# A helical minibinder against a LuxR-type helix-turn-helix domain

The starting design was a 91-residue helical minibinder that rested mainly through its second and third helices on the target, an HTH LuxR-type domain-containing protein from Pseudomonadota.

Target sequence: MNDAFHVEPLSCREKEMLKSLFNGISNREIAGRLFVSENTVKFHLKNIYSKLGVGNRLQAINAARALRLID

Starting binder sequence: DDDILDFLEKNDNDPNLADQILDLVDDAEENGETEDDVLSDLRAATHLFSPERIRKMRRIAKKVQDYAKENGLSASLRKAIRVLVKALALV

A model of the two together, with the target as the first chain:
Amino acid sequence: MNDAFHVEPLSCREKEMLKSLFNGISNREIAGRLFVSENTVKFHLKNIYSKLGVGNRLQAINAARALRLID
Amino acid sequence: DDDILDFLEKNDNDPNLADQILDLVDDAEENGETEDDVLSDLRAATHLFSPERIRKMRRIAKKVQDYAKENGLSASLRKAIRVLVKALALV
Repeated sequence: MNDAFHVEPLSCREKEMLKSLFNGISNREIAGRLFVSENTVKFHLKNIYSKLGVGNRLQAINAARALRLID
Repeated sequence: DDDILDFLEKNDNDPNLADQILDLVDDAEENGETEDDVLSDLRAATHLFSPERIRKMRRIAKKVQDYAKENGLSASLRKAIRVLVKALALV
């Protein structure tokens, strides 16, 4: 309980996917790496966006920097 | 989707960057994003978009726009592509 009281935690898969977005990895490549469809990737990304309070991948990438304290 | 990527590969584009362009188009279409929305988001993501990368993205996005015009893609998709092209020109 070190952060905001209403921030939903990301699952391990969601954190990995968010890290992939931060590194400029496309949905098609994420799908290949996880052995799932692109539609499945989009579904998980929408859940990530909701948990972060953002609306798209670019906003999620910017939020990822703040959450992970990544240089 | 596959047909656009085949077109772009035949034109010696960076396939990973082309895929990222298509992901941005999908977001813009789904969310009804404006030019100002996309421009603001691009500027905030400076760690991913060097001036050289933006120039490549402009080239790829214009090729996607040409493809969409020639192949009769949906009005919503063509609008999203136009939004992205305009935002990339202004960033």

All structures and outcomes here were computed rather than measured, so every statement about binding rests on a prediction of the interface.

Binder helix 2 ran past the target's Gly24–Arg28 stretch and on to its Gly55–Asn56 loop. Binder helix 3 lay along the target helix bearing Leu58, Gln59, Ile61 and Arg65. A script chose the edits, each made to the current lead, initially the starting design.

## The Gly55–Asn56 loop and the edges of the site

The first design combined D27N in helix 2 with E33R in the following loop, and predicted affinity decreased sharply. Binder Asp27 had lain against target Asn56 and hydrogen-bonded to the backbone of target Arg57, while binder Glu33 had hydrogen-bonded to Asn56. The variant could not be placed reliably on the target. Removing acids and adding a positive charge beside a basic surface may have been responsible, though the edits were not separated.

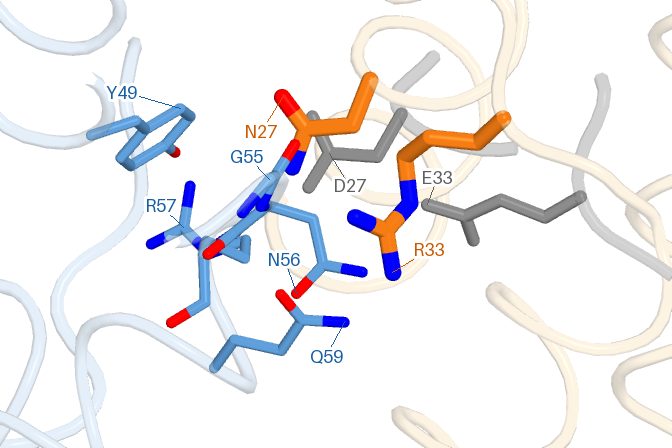
D27N and E33R are laid onto the earlier pose near target Gly55, Asn56 and Arg57, with old side chains gray, new ones orange and target residues blue. The close-ups each come from a single predicted structure, whose polar contacts are dashed; the discussion ignores those that don't recur across predictions.

Pairing L5D in helix 1 with N31S in helix 2 was predicted to diminish binding. Binder position 5 exchanged nonpolar contact with target Arg28 for a salt bridge, and Ser31 kept the hydrogen bond that Asn31 had made to the target's Gly55 backbone. Binder Asp23 also came near the like charge of target Glu38. Exposed salt bridges often gain little over solvation, which may be why this one brought no net benefit.

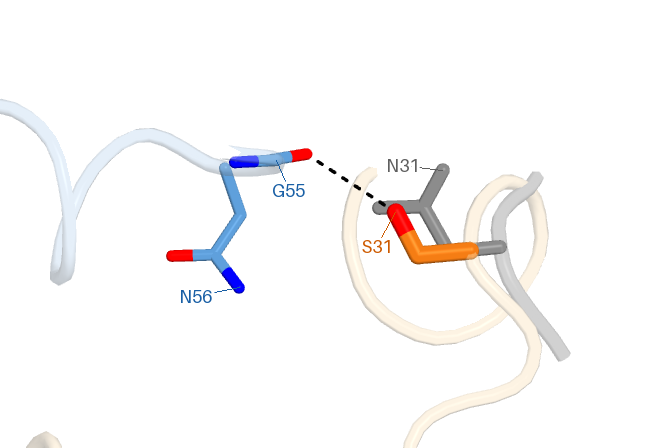
N31S is shown beside target Gly55 and Asn56.

## The surface around Arg57 and Leu58

F49L, in the loop after helix 3, left predicted affinity essentially unchanged. Binder Phe49 had touched target Leu58, whereas leucine found no lasting partner, and binder Asp23 again approached target Glu38. The ring's contact appeared dispensable, but the starting design remained the current lead.

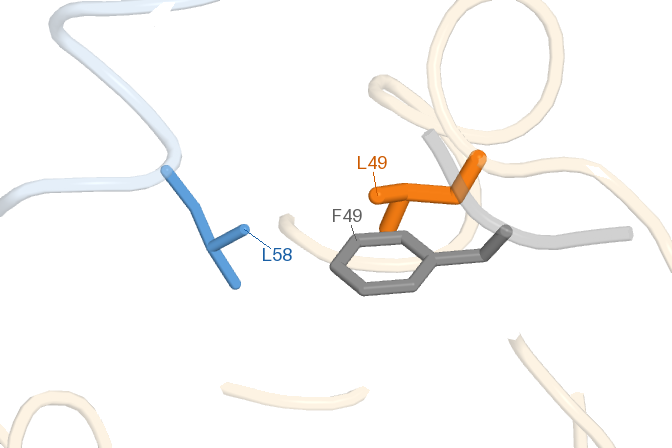
F49L is shown with target Leu58.

With D19G and L24I, both in helix 2, predicted affinity increased, and this design became the current lead. Binder Asp19 had lain against target Ser26 and Arg28; glycine only grazed Ser26, with which binder Gln20 also lost contact. Ile24, like the leucine before it, sat against target Arg57 and Leu58. Losing a poorly placed side chain or refining the nonpolar fit might have helped, but the contacts gave no clear explanation.

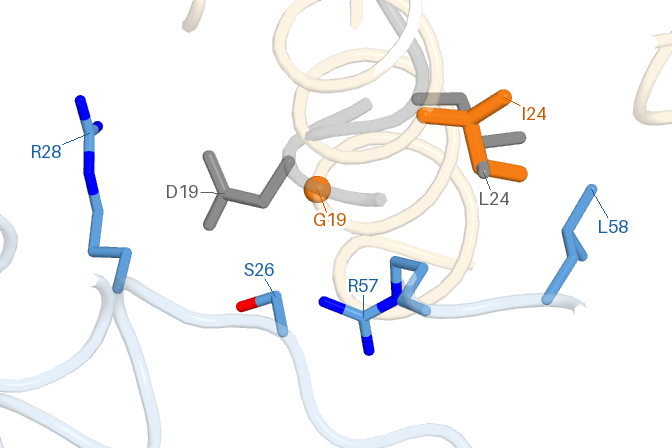
L24I and D19G are shown with target Ser26, Arg28, Arg57 and Leu58.

The next design carried Q20L in helix 2 and A44N in helix 3, and predicted affinity held level. Binder Gln20 had touched target Gly24 and hydrogen-bonded to its backbone; leucine leaned on target Arg57 instead. Asn44 only brushed target Asn62 and Arg65, adding little to alanine's marginal contact with Asn62. Nonpolar contact may have offset the lost hydrogen bond. Neither edit was kept.

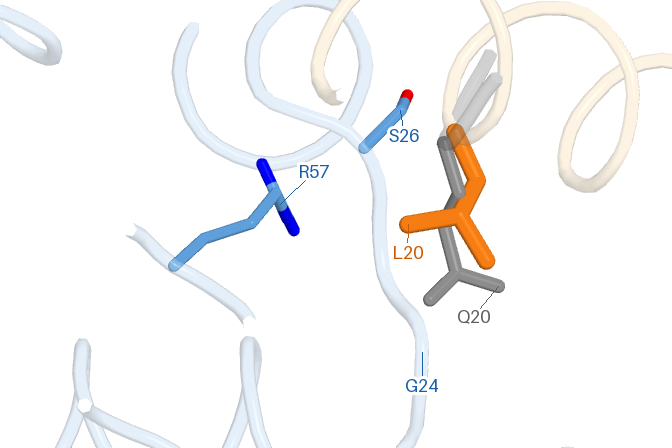
Q20L is shown among target Gly24, Ser26 and Arg57.

I24Y together with H47E, in helix 3, was predicted to diminish binding. Binder Tyr24 retained isoleucine's contacts and reached target Asn56, and binder Asp27 gained a hydrogen bond to target Tyr49. However, binder Leu42 lost touch with target Leu58, and Glu47 scarcely met target Arg65, to which histidine had hydrogen-bonded. Either crowding by the ring or the lost bond could have been costly.

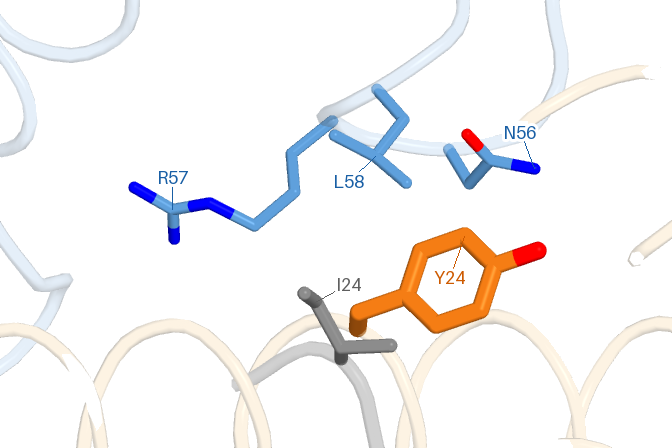
I24Y is shown against target Asn56, Arg57 and Leu58.

## Helix 3 and the target's Leu58–Arg65 face

L48V made no appreciable difference to predicted affinity and was not retained. Binder Leu48 had contacted target Ile61 and Arg65; the shorter valine touched target Phe22 and Ile61. Binder Asp26 also lost its salt bridge with target Lys42, suggesting that this pairing was not essential.

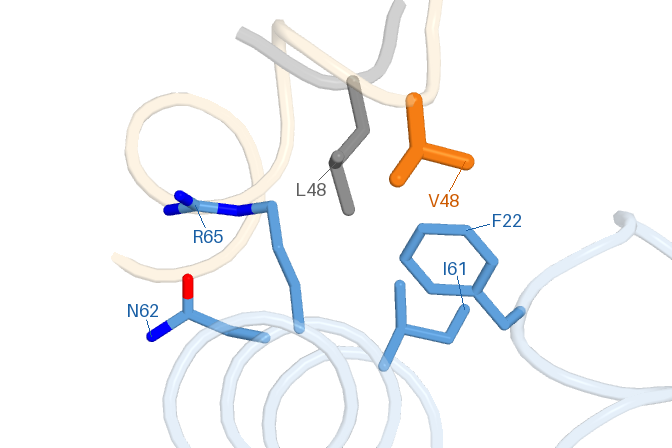
L48V is shown with target Phe22, Ile61, Asn62 and Arg65.

Predicted affinity decreased steeply with D41M and L42D. Binder Asp41 had hydrogen-bonded to target Asn56 and Gln59 while fitting against Leu58 and Gln59, and binder Leu42 had also covered Leu58. No dependable bound arrangement emerged for the variant. The pair put a nonpolar side chain at a polar site and a charge at a nonpolar one, plausibly a mismatch at both.

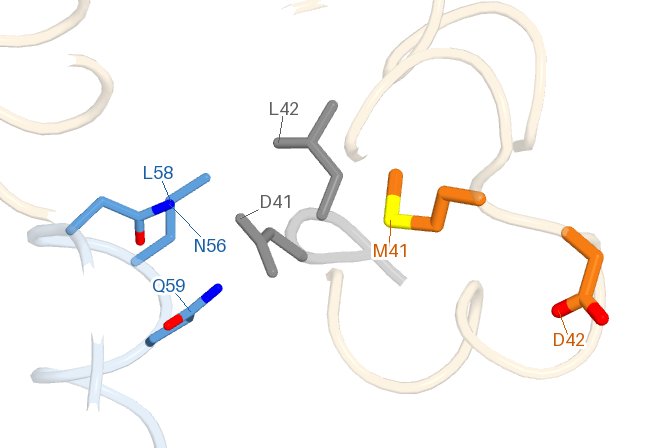
D41M and L42D are laid onto the earlier pose beside target Asn56, Leu58 and Gln59.

Combining L48F with F49L left predicted affinity about where it was, and the current lead stood. Binder Phe48 contacted target Phe22 in place of Ile61 and kept Arg65, while Leu49 again gave up the contact with target Leu58. Position 48 seemed to accept larger and smaller nonpolar groups without rewarding either.

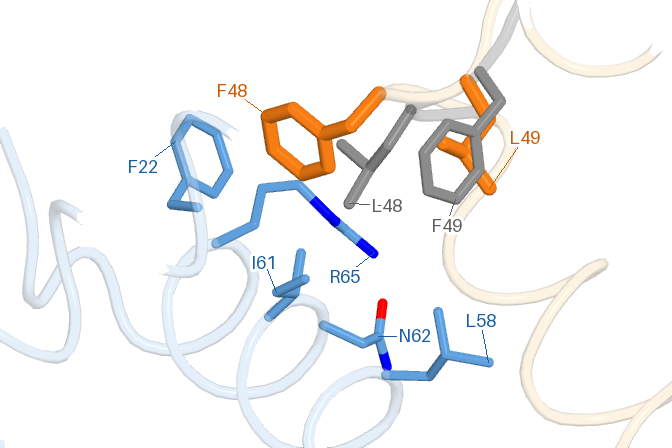
L48F and F49L are shown with target Phe22, Leu58, Ile61 and Arg65.

D41T alone was predicted to diminish binding greatly. Threonine still touched target Leu58 but made neither of aspartate's hydrogen bonds to target Asn56 and Gln59. A new bond from binder Asn16 to the target's Gly24 backbone did not compensate. This single edit isolated the importance of Asp41, whose carboxylate can probably bridge the target's amides in a way that a short hydroxyl side chain cannot.

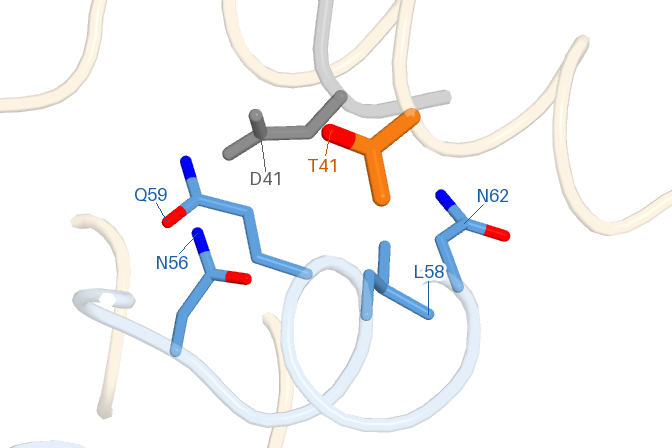
D41T is shown with target Asn56, Leu58, Gln59 and Asn62.

## The Gly24 loop, Phe22 and their polar neighbours

When Q20M was joined by E33M, predicted affinity decreased. Binder Met20 stayed against target Gly24 without glutamine's hydrogen bond, and Met33 only skimmed target Asn56, to which glutamate had bonded. Binder Glu9 gained a salt bridge with target Arg28, and binder Asn16 bonded to target Gly24 and Ser26. Since the leucine design had tolerated losing the bond at position 20, Glu33 seemed the likelier loss.

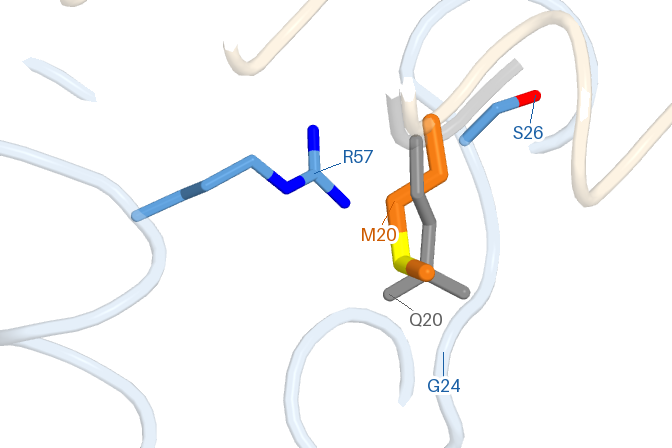
Q20M is shown near target Gly24, Ser26 and Arg57.

L48T with R53F, in helix 4, was predicted to boost binding, and both edits entered the current lead. Binder Thr48 replaced leucine's contacts with target Ile61 and Arg65 by touching target Phe22 and hydrogen-bonding to Arg65. Binder His47 lost its own bond to Arg65, and binder Asp23 and Ile24 eased away from target Arg57. Neither arginine nor phenylalanine at position 53 had a persistent target partner. Threonine's mixed character may have suited this spot, or removing a positive charge may have helped indirectly.

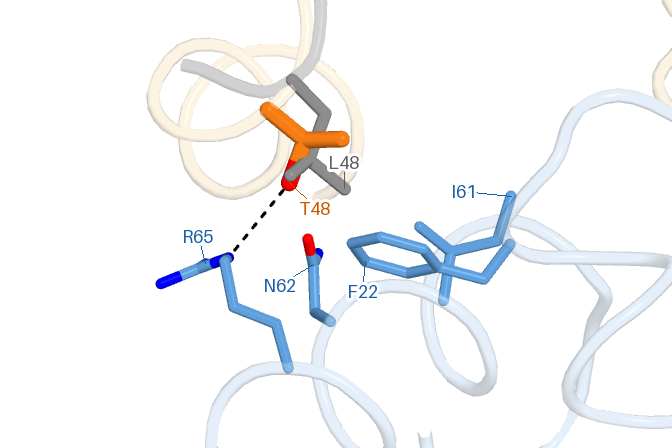
L48T is shown with target Phe22, Ile61, Asn62 and Arg65.

Q20N and E33N together produced a large decrease in predicted affinity. Binder Asn20 kept the hydrogen bond to the target's Gly24 backbone and added one to target Arg57, which binder Asp23 touched again. Asn33, however, hardly reached target Asn56. Every design that replaced Glu33 had fared worse, suggesting a need for its length and charge, although it was never edited alone.

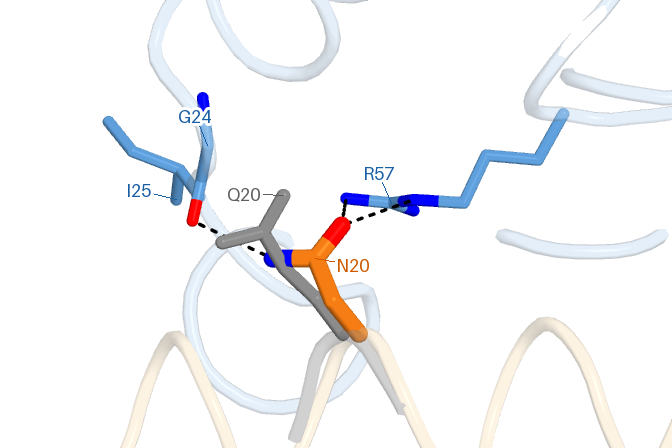
Q20N is shown beside target Gly24, Ile25 and Arg57.

With Q20F by itself, predicted affinity increased, giving a new current lead. The ring gave up glutamine's hydrogen bond but spanned target Gly24, Arg57 and Ile61. Binder Asp23 and Ile24 settled back against Arg57 and binder Asn16 met target Ile25, while binder Thr48 lost its bond to target Arg65. A broad, flat side chain apparently filled this space more fully than leucine, methionine or the amides had.

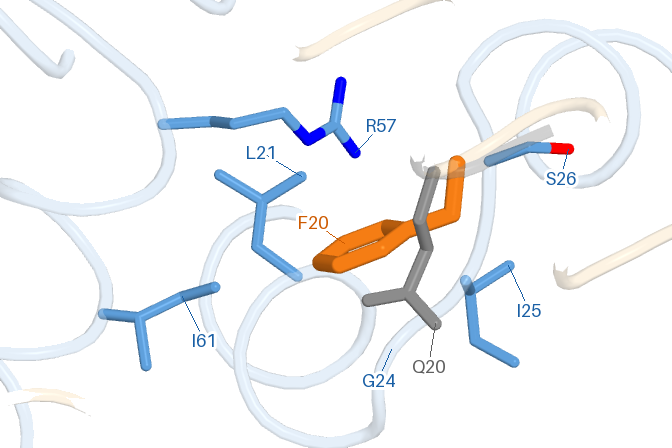
Q20F is shown among target Leu21, Gly24, Ile25, Arg57 and Ile61.

## The rim of the interface and beyond

L17V in helix 2 and A68G in helix 4 had no evident effect on predicted affinity and were left behind. Neither binder position engaged the target consistently before or after, although binder Phe53 now touched target Gly24.

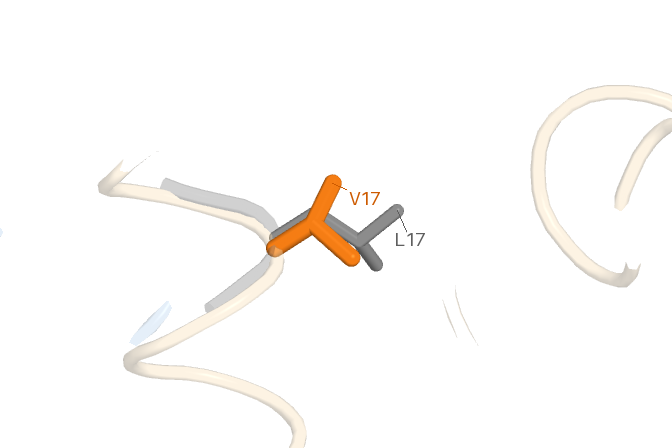
L17V is shown with no target residue close enough to be drawn.

Predicted affinity was likewise steady with H47K, which was not adopted. Like binder His47, lysine rested against target Arg65 and hydrogen-bonded to it through the binder backbone. That bond requires no particular side chain, which probably explained the tolerance.

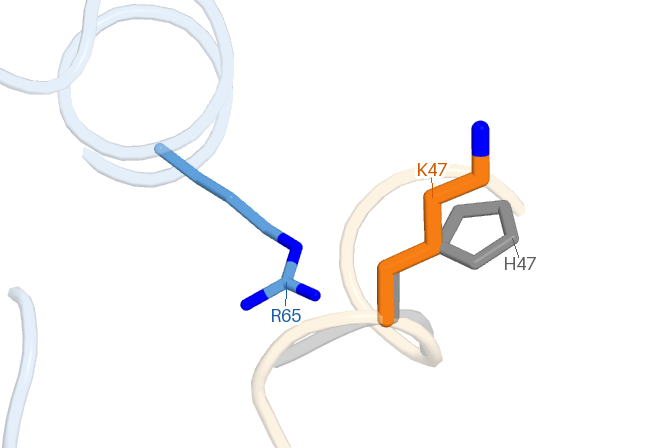
H47K is shown beside target Arg65.

L5P with A45G, in helix 3, was predicted to diminish binding severely. Binder Pro5 kept only a trace of leucine's contact with target Arg28, and Gly45 lost alanine's backbone hydrogen bond to target Asn62. Binder Asn16 let go of the target's Gly24–Ser26 loop, while binder Asp23 and Phe49 picked up contacts with target Ser26 and Leu58, respectively. Both proline and glycine can destabilize helices, so either edit might have disturbed the binding face.

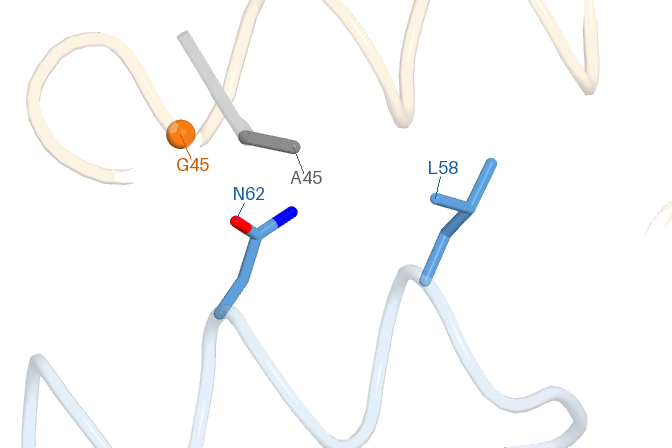
A45G is shown with target Leu58 and Asn62.

D12G in a loop and D36A in helix 3 left predicted affinity much the same and were not kept. Neither binder position had a stable target contact in either form, suggesting that acids mattered through their placement more than their number.

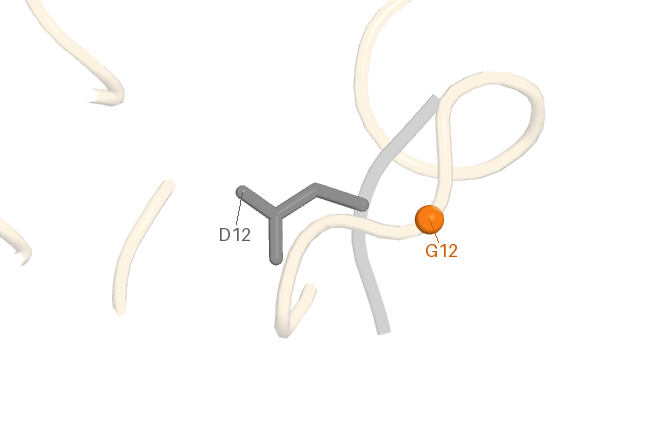
D12G is shown with no target residue near enough to appear.

## The interface as a whole

The best design was the one completed by Q20F, carrying D19G, Q20F, L24I, L48T and R53F. Its interface was modelled with confidence, and its predicted affinity had increased greatly over the start.

Final binder sequence: DDDILDFLEKNDNDPNLAGFILDIVDDAEENGETEDDVLSDLRAATHTFSPEFIRKMRRIAKKVQDYAKENGLSASLRKAIRVLVKALALV

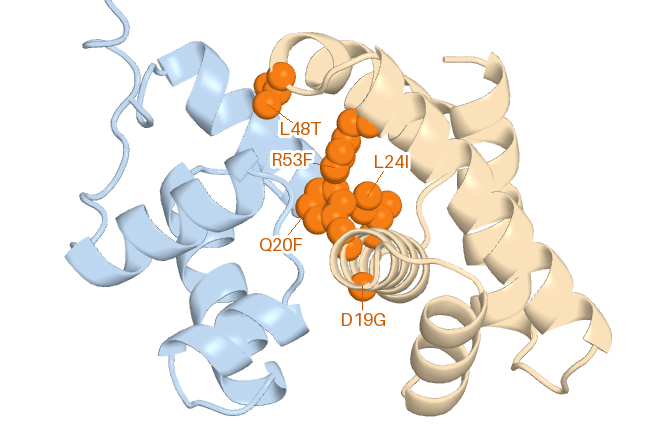
The final complex is shown with the target pale blue, the binder pale orange and side chains that differ from the start as orange spheres.

The predictions favored a nonpolar centre with precisely placed acids beside it. The clearest preferences were aspartate at binder position 41, bonding to target Asn56 and Gln59, and phenylalanine at 20, covering target Gly24, Arg57 and Ile61. Paired edits also supported keeping binder Glu33 and, less certainly, Asp27 near target Asn56, with aliphatic side chains at 24 and 42 over target Leu58. Binder Asp23 paired with target Arg57 but was never edited.

Binder Leu5 against target Arg28 and Ala45 against target Asn62 were best left alone, while Gly19, Ile24, Thr48 and Phe53 earned their places only in pairs. Positions 47 to 49 allowed some variety. The predictions argued against replacing the acids around target Asn56 and, more tentatively, against a charge at binder position 42, a bulky ring at 24, or helix-weakening residues at 5 and 45.